Reading a minibinder interface on an RNA methyltransferase

The binder covered a patch of ribosomal RNA large subunit methyltransferase H from Caldimicrobium where several helices meet a group of loops. This surface mixed aromatic and aliphatic side chains with charged residues and exposed backbone.

Target sequence: MIYILAPGPLKYPFVKEGLDYYLKGLTKWIKVEAFFPKVKGSFSTREERLKAEEETLLKNLPEKTFLIILDERREGFTTKEFSEFLERLLSREKSITFLIGGPEGISENLKRKAHKSLKISDFTLNHELALLVLSEALYRAISLLKGHPYHRE

Starting binder sequence: SGPSKFFADMSPEAKRFFRRVFAKYVRQLPGFSEAEERRLQALFNAMIDGDEEEVRRFLREDAFVRLLFRFDRAAGNELGVRNLEAFVAARS

Folding the sequences together gives this model.
């Protein structure tokens, strides 16, 4: 099972539309769920926001999940590398969680809990765009594993 | 370094789809001129294509950064107001 977790609610309708298209396409091959729990309140500092987001995300993180965070400091995967990585994890792990941070990024505590860090983009202009990229990358990687003609490595 | 490998590997069909849903959303927003919509679209297209140089070029223009924060605020994102001054100051 693949789980996608990020602070919510999503702000951009175009992100939700693009995400839903690819996640729906994935359900024929694998269980995938996305959850965007609301982080309530107004925050006066970056640190306050990160703390509130961390608490909300941890409450919603599945137990015994392989946690992958999206972090701009790491190297990214080609489609083939990502497909092989997912194949190995799906054979070993009951649950894989992709965690995307909010506007201020991901708390240090969450980074320390991660089993893997993965680069989606060389620049982090908007965290919701990372969701679009991830959804298509997941679809493309799984289609390669299933021999579906969508992938164009 | 070049564009992210995820962007480089994204299918042309997916890129066209994401550009289309973005364009649909931008056209619905009140208070943006056709020229402003075109610039926002150009940034989105550059991001989807992984064109880092073009993205950085947009982000160096103060007028464009202000447009981007107006766009972000139209989505109800309060972050744009607080970060405008910090973002402008940090670009160098």
């Amino acid at each position: 099972m693949i789980y996608i977790l990020a602070p919510g609610p999503l702000k951009y309708p175009f992100v939700k539309e693009g995400l839903d298209y690819y996640l729906k396409g994935l359900t024929k091959w694998i269980k995938v769920e996305a959850f965007f729990p609301k982080v309530k309140g107004s925050f006066s500092t970056r640190e306050e926001r990160l703390k509130a987001e961390e608490e909300t995300l941890l409450k919603n993180l599945p137990e015994k999940t392989f946690l992958i965070i999206l972090d701009e400091r790491r190297e990214g995967f080609t489609t083939k590398e990502f497909s092989e990585f997912l194949e190995r994890l799906l054979s070993r792990e009951k649950s894989i969680t992709f965690l995307i941070g909010g506007p201020e990024g991901i708390s240090e505590n969450l980074k320390r809990k991660a089993h893997k860090s993965l680069k989606i983009s060389d620049f982090t202009l908007n965290h919701e765009l990372a969701l679009l990229v991830l959804s298509e990358a997941l679809y493309r990687a799984i289609s390669l594993l299933k021999g579906h003609p969508y992938h164009r490595e | 370094s070049g564009p992210s490998k995820f962007f480089a590997d994204m299918s042309p069909e997916a890129k066209r789809f994401f550009r289309r849903v973005f364009a649909k959303y931008v056209r619905q927003l009140p208070g943006f001129s056709e020229a402003e919509e075109r610039r926002l679209q150009a940034l989105f297209n550059a991001m989807i294509d992984g064109d880092e140089e073009e993205v950085r070029r947009f982000l160096r223009e103060d007028a464009f950064v202000r447009l981007l924060f107006r766009f972000d605020r139209a989505a109800g994102n309060e972050l744009g107001v607080r970060n405008l001054e910090a973002f402008v100051a940090a670009r160098s």

The binder had 92 residues, with an N-terminal loop leading into a set of helices. None of these designs was made or assayed, and all structures and binding effects are predictions. Each variant was compared with its parent, the best design up to that point.

The first variant combined Y25I and E52D. In the binder's first helix, Y25 lay against target Y12, P13 and F14, while E52, in the third, touched target F123 and the like-charged D122. Predicted affinity fell. The pose shifted, I25 no longer reached P13, and D52 made no steady contact. Both shorter side chains may have given up useful packing, but their effects could not be separated.

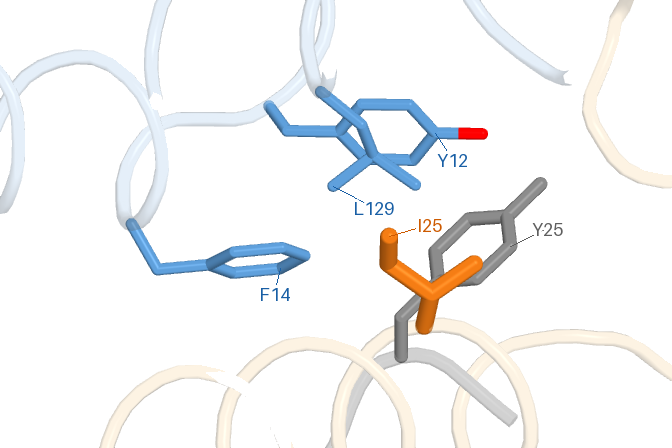
Y25I near target Y12, F14 and L129, with the old side chain gray, the new one orange and target residues blue. These views use one predicted model apiece and draw its polar contacts as dashes; the description keeps to bonds found in a majority of the models.

F6L altered the N-terminal loop, where F6 nestled among target F77, F82, L118, I120 and A137 and hydrogen-bonded to R140 through its backbone. The modelled interaction got stronger, and this variant became the parent. L6 kept most of those contacts and added a backbone hydrogen bond with target F77. The smaller side chain probably let the loop settle closer while still filling the hydrophobic site.

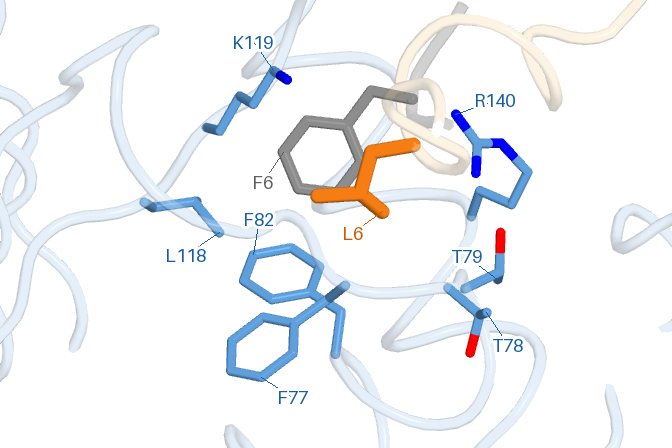
F6L among target F77, T78, T79, F82, L118 and R140.

R82S replaced an arginine in the binder's fifth helix that formed a salt bridge with target E104. Predicted affinity decreased. Serine made no lasting contact, presumably because it had neither the reach nor the charge to pair with the glutamate.

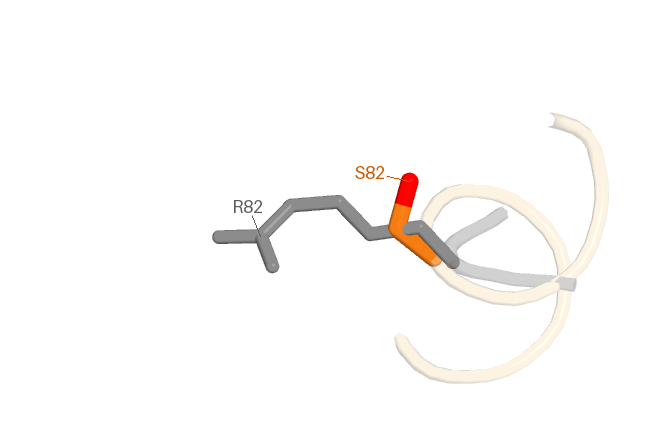
R82S, with no target residue near enough to be drawn.

A14E changed a first-helix alanine that rested against target Y22 and E136. The calculation strongly disfavored it and gave no reliable pose. New contacts therefore could not be read, although a larger, negative side chain beside E136 would plausibly bring both crowding and repulsion.

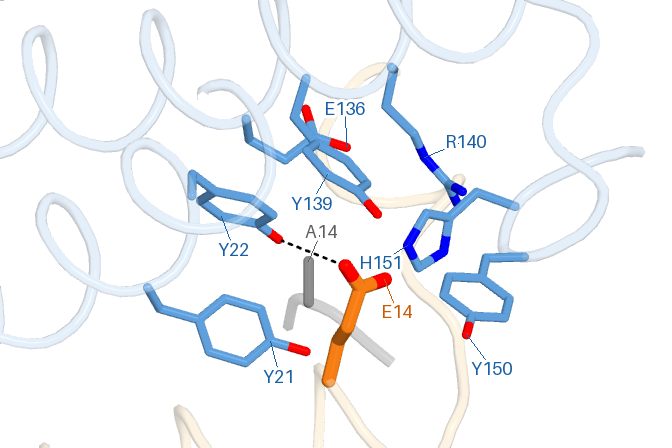
A14E with target Y21, Y22, E136, Y139 and R140.

R82E reversed the charge of the binder arginine paired with target E104. This variant was expected to be a weaker binder. Like serine, glutamate found no stable partner, which suggested that losing the salt bridge was the common cost.

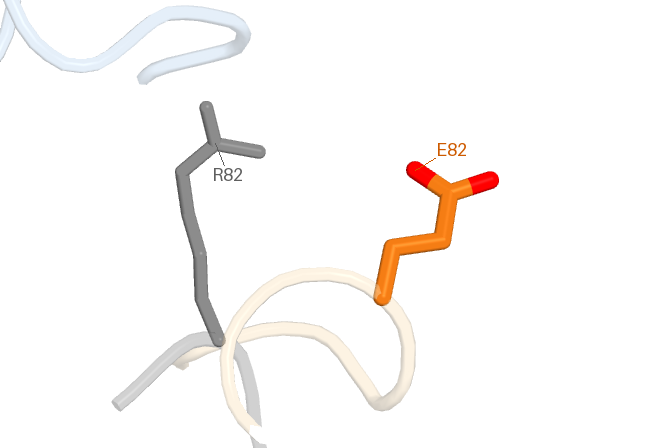
R82E, with no target residue within drawing range.

F18Y and D72L came together. Binder F18, in the first helix, contacted target G18, Y22, L132 and E136, and binder D72, in the fourth, formed a salt bridge with target K11 and a hydrogen bond with Y12. Predicted affinity fell sharply. In a shifted pose, Y18 hydrogen-bonded to target E136 and the V133 backbone, while L72 touched T124. The new bonds apparently did not repay the lost polar pairings and disturbed packing, though either mutation could have been responsible.

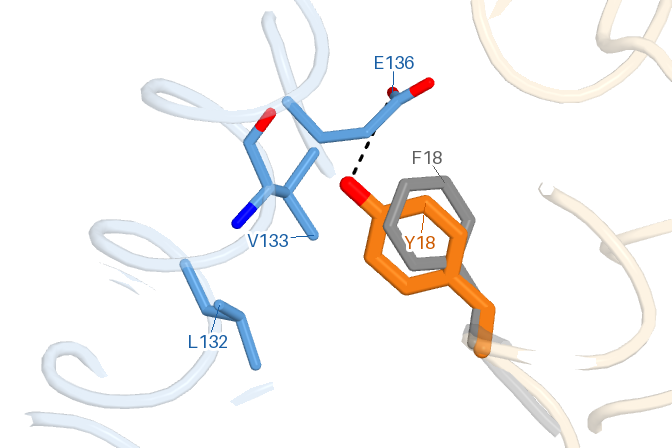
F18Y beside target L132, V133 and E136.

F22W enlarged a first-helix ring that leaned on target F14. The modelled interaction got much weaker. Tryptophan still touched that residue, but binder F44 lost it, and binder A14 and F18 lost target Y22 and G18, respectively. The bulkier ring probably pushed its neighbors out of place.

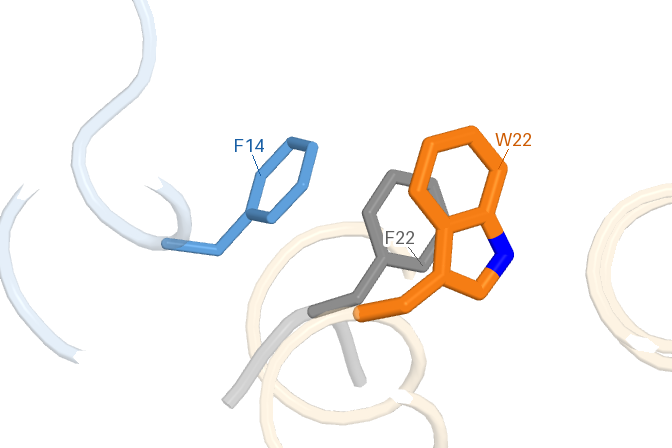
F22W next to target F14.

Y25M was paired with N83R. Binder Y25 had lain against target Y12, P13 and F14, and N83, in the fifth helix, against target P103. Predicted affinity rose, and both mutations were carried into the new parent. M25 contacted target Y12, F14 and N126, while R83 formed salt bridges with target D71 and E72, despite lying near R73. The pose shifted, bringing binder F17 onto target L132 and binder F18 onto L129 and V133, while binder S11 lost its hydrogen bonds. Charge pairing and better hydrophobic fit may both have helped, but neither mutation was tried alone.

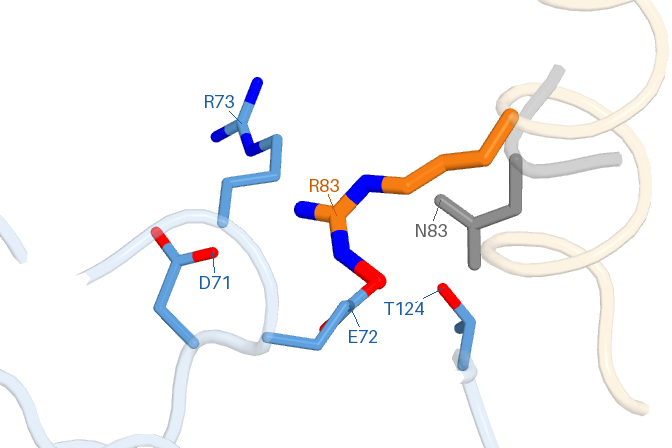
N83R with target D71, E72, R73 and T124.

M47E put a charge in the binder's second helix, where methionine touched target F123. Predicted affinity was essentially unchanged, and the parent stayed. E47 hydrogen-bonded to target T124 and the F123 backbone but sat near the negative D122. Repulsion and the cost of shedding water may have offset the new bonds.

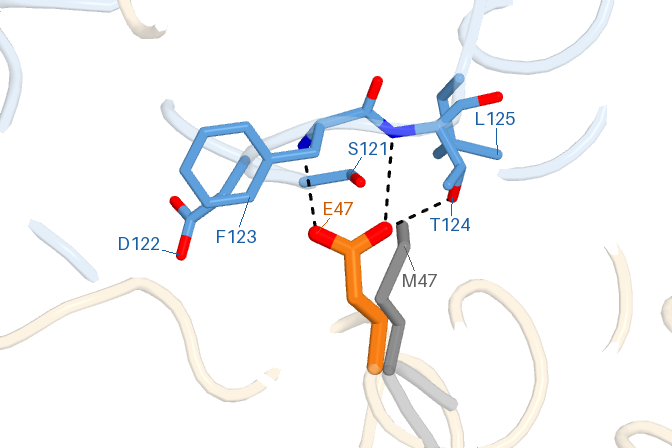
M47E along the target loop from S121 to L125.

The next variant carried Q28H and E78L. Binder Q28, in the first helix, only grazed target Y12 and F14. Binder E78, in the fifth, shared a backbone hydrogen bond with target P103 and lay against the like-charged E104. Predicted affinity decreased greatly. H28 touched Y12, whereas L78 met target N126 and lost the P103 bond. Binder N77 also lost its hold on target T124 and N126, so disruption of this backbone-bonded region was a plausible cause.

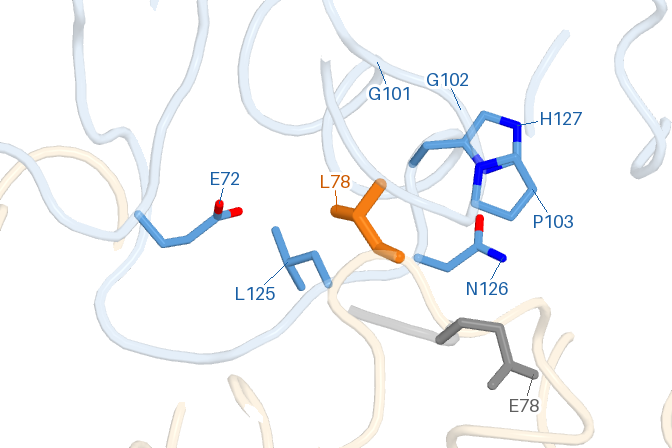
E78L near target E72, P103, L125, N126 and H127.

D9N was combined with L79W. Binder D9, in the N-terminal loop, hydrogen-bonded to the side chain and backbone of target T79. Binder L79, in the fifth helix, touched target T124 and made a backbone bond with P103. The result was expected to be a far weaker binder. N9 lost the bond to the T79 backbone, while W79 added contacts with target E72, E104 and G105. A loosened loop anchor or a crowded tryptophan might explain this, but the contacts did not settle which.

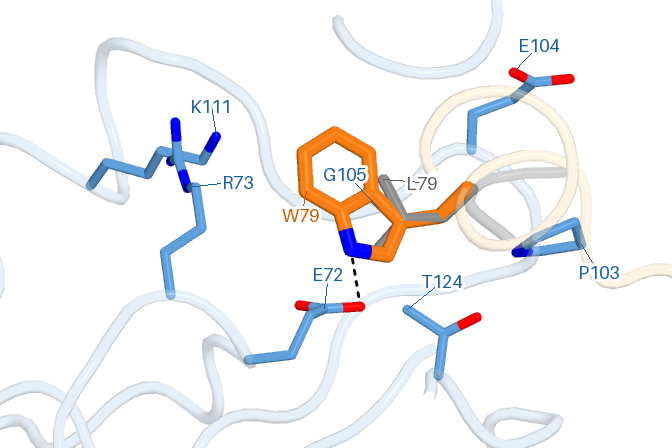
L79W among target E72, R73, P103, E104, G105 and T124.

Q28H was then tried alone, replacing the binder glutamine that brushed target Y12 and F14. The calculation neither favored nor disfavored it, and it was not kept. Histidine again rested on Y12. Its harmlessness here pointed to E78L as the likely source of the earlier pair's large loss.

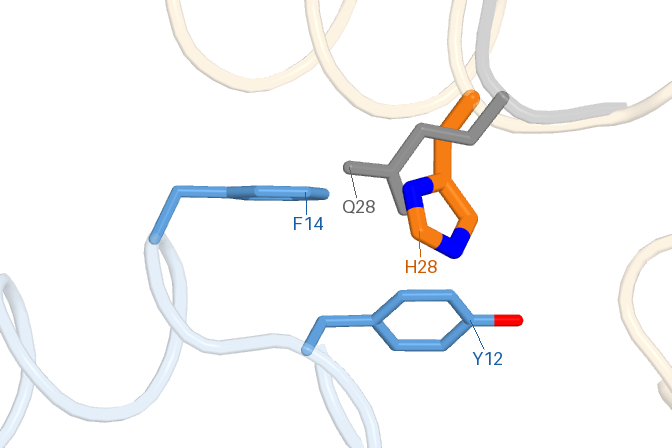
Q28H beside target Y12 and F14.

K5S shortened a binder loop residue that touched target T78 and shared a backbone hydrogen bond with F77. The modelled interaction stayed about as strong, so the parent was retained. Serine made only glancing contacts, and binder S4 lost several of its own, while binder L6 gained target A137 and binder F44 gained L129. These changes may have balanced, with the lysine itself contributing little.

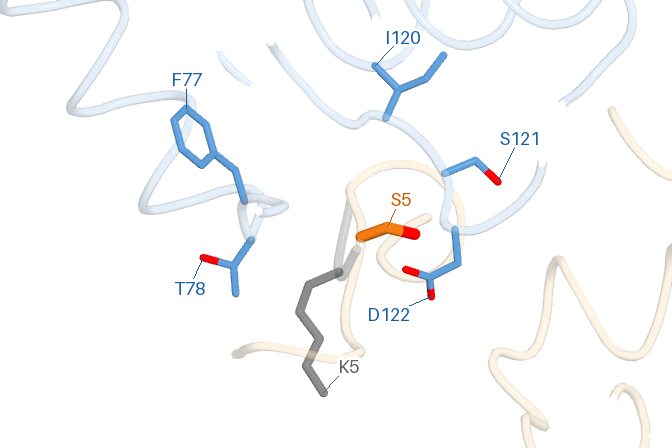
K5S near target F77, T78, I120, S121 and D122.

L79A trimmed the binder leucine that contacted target T124 and bonded to the P103 backbone. Predicted affinity held level, and the mutation was not adopted. Alanine gave up T124 but preserved the backbone bond, suggesting that a large side chain was unnecessary here.

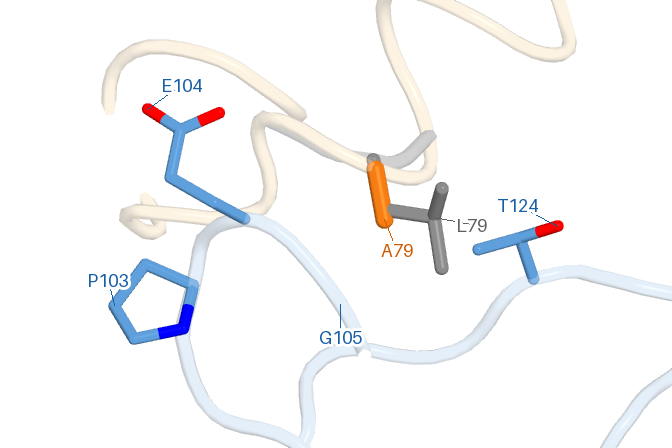
L79A with target P103, E104, G105 and T124.

M47E and L79A were next combined, replacing the binder side chains that touched target F123 and T124, respectively. The pair was expected to bind about as well as the parent, which remained in place. E47 hydrogen-bonded along the target loop from S121 to T124, still near the charge of D122, and A79 kept its P103 bond. Two neutral mutations evidently had no hidden benefit together.

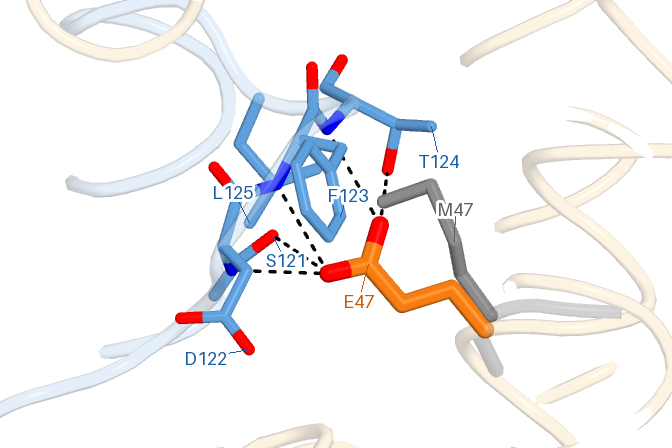
M47E beside target S121, D122, F123, T124 and L125.

F17Y was joined with M47D. Binder F17, in the first helix, lay against target Y22 and L132, and binder M47 against target F123. Predicted affinity showed no clear change, and neither mutation was kept. Y17 retained L132 and exchanged Y22 for target R152, while D47 hydrogen-bonded to target S121 near D122. Both positions seemed to tolerate added polarity, although opposing effects could have cancelled.

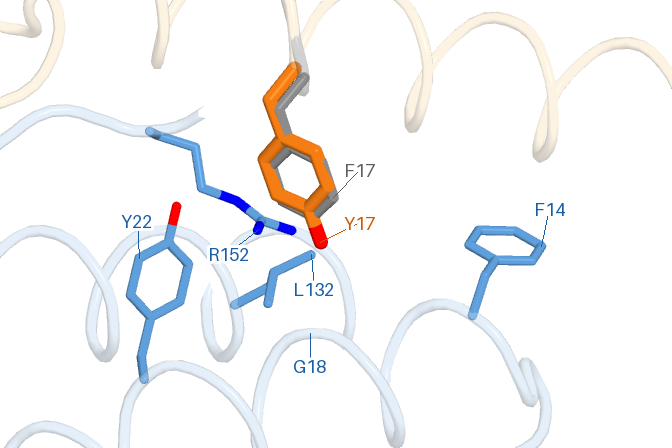
F17Y with target F14, G18, Y22, L132 and R152.

The best design overall carried F6L, Y25M and N83R. Its predicted affinity was far higher than the starting binder's, and its interface was modelled with confidence.

Final binder sequence: SGPSKLFADMSPEAKRFFRRVFAKMVRQLPGFSEAEERRLQALFNAMIDGDEEEVRRFLREDAFVRLLFRFDRAAGNELGVRRLEAFVAARS

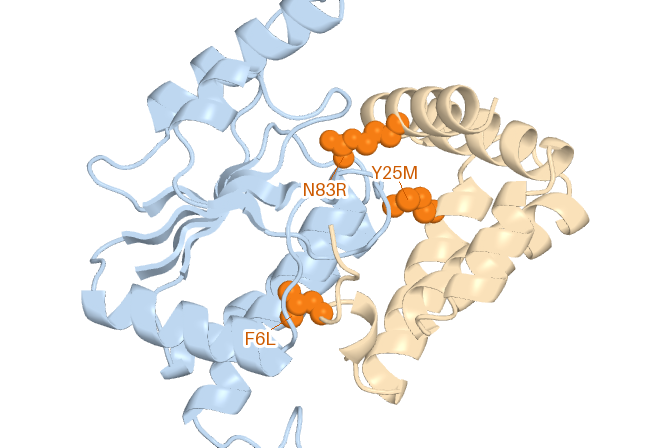
The final complex, with the target pale blue, the binder pale orange and the side chains that differ from the start as orange spheres.

On this target, the predictions favored a closely fitted N-terminal loop, with leucine over phenylalanine at binder position 6 against target F77, F82 and I120, and with binder D9 bonded to target T79. Along the target helices, the favored design kept a small alanine at binder position 14 and hydrophobic side chains at 17, 18, 21 and 25, with phenylalanine preferred to tryptophan at 22. At the acidic patch, the predictions favored arginine at binder position 82 facing target E104 and, as part of a paired change, at 83 facing D71 and E72. Backbone bonds from binder positions 78 and 79 to target P103 also appeared worth preserving.

The changes to avoid, according to the calculation, were glutamate at binder position 14, tryptophan at 22, loss of the arginine at 82 and probably leucine at 78. The pairs Y25I with E52D, F18Y with D72L, and D9N with L79W were also disfavored, without a clear culprit. Binder positions 5, 28 and 47 tolerated the substitutions tried, as 79 did alanine, and extra hydrogen bonds alone did not guarantee higher predicted affinity.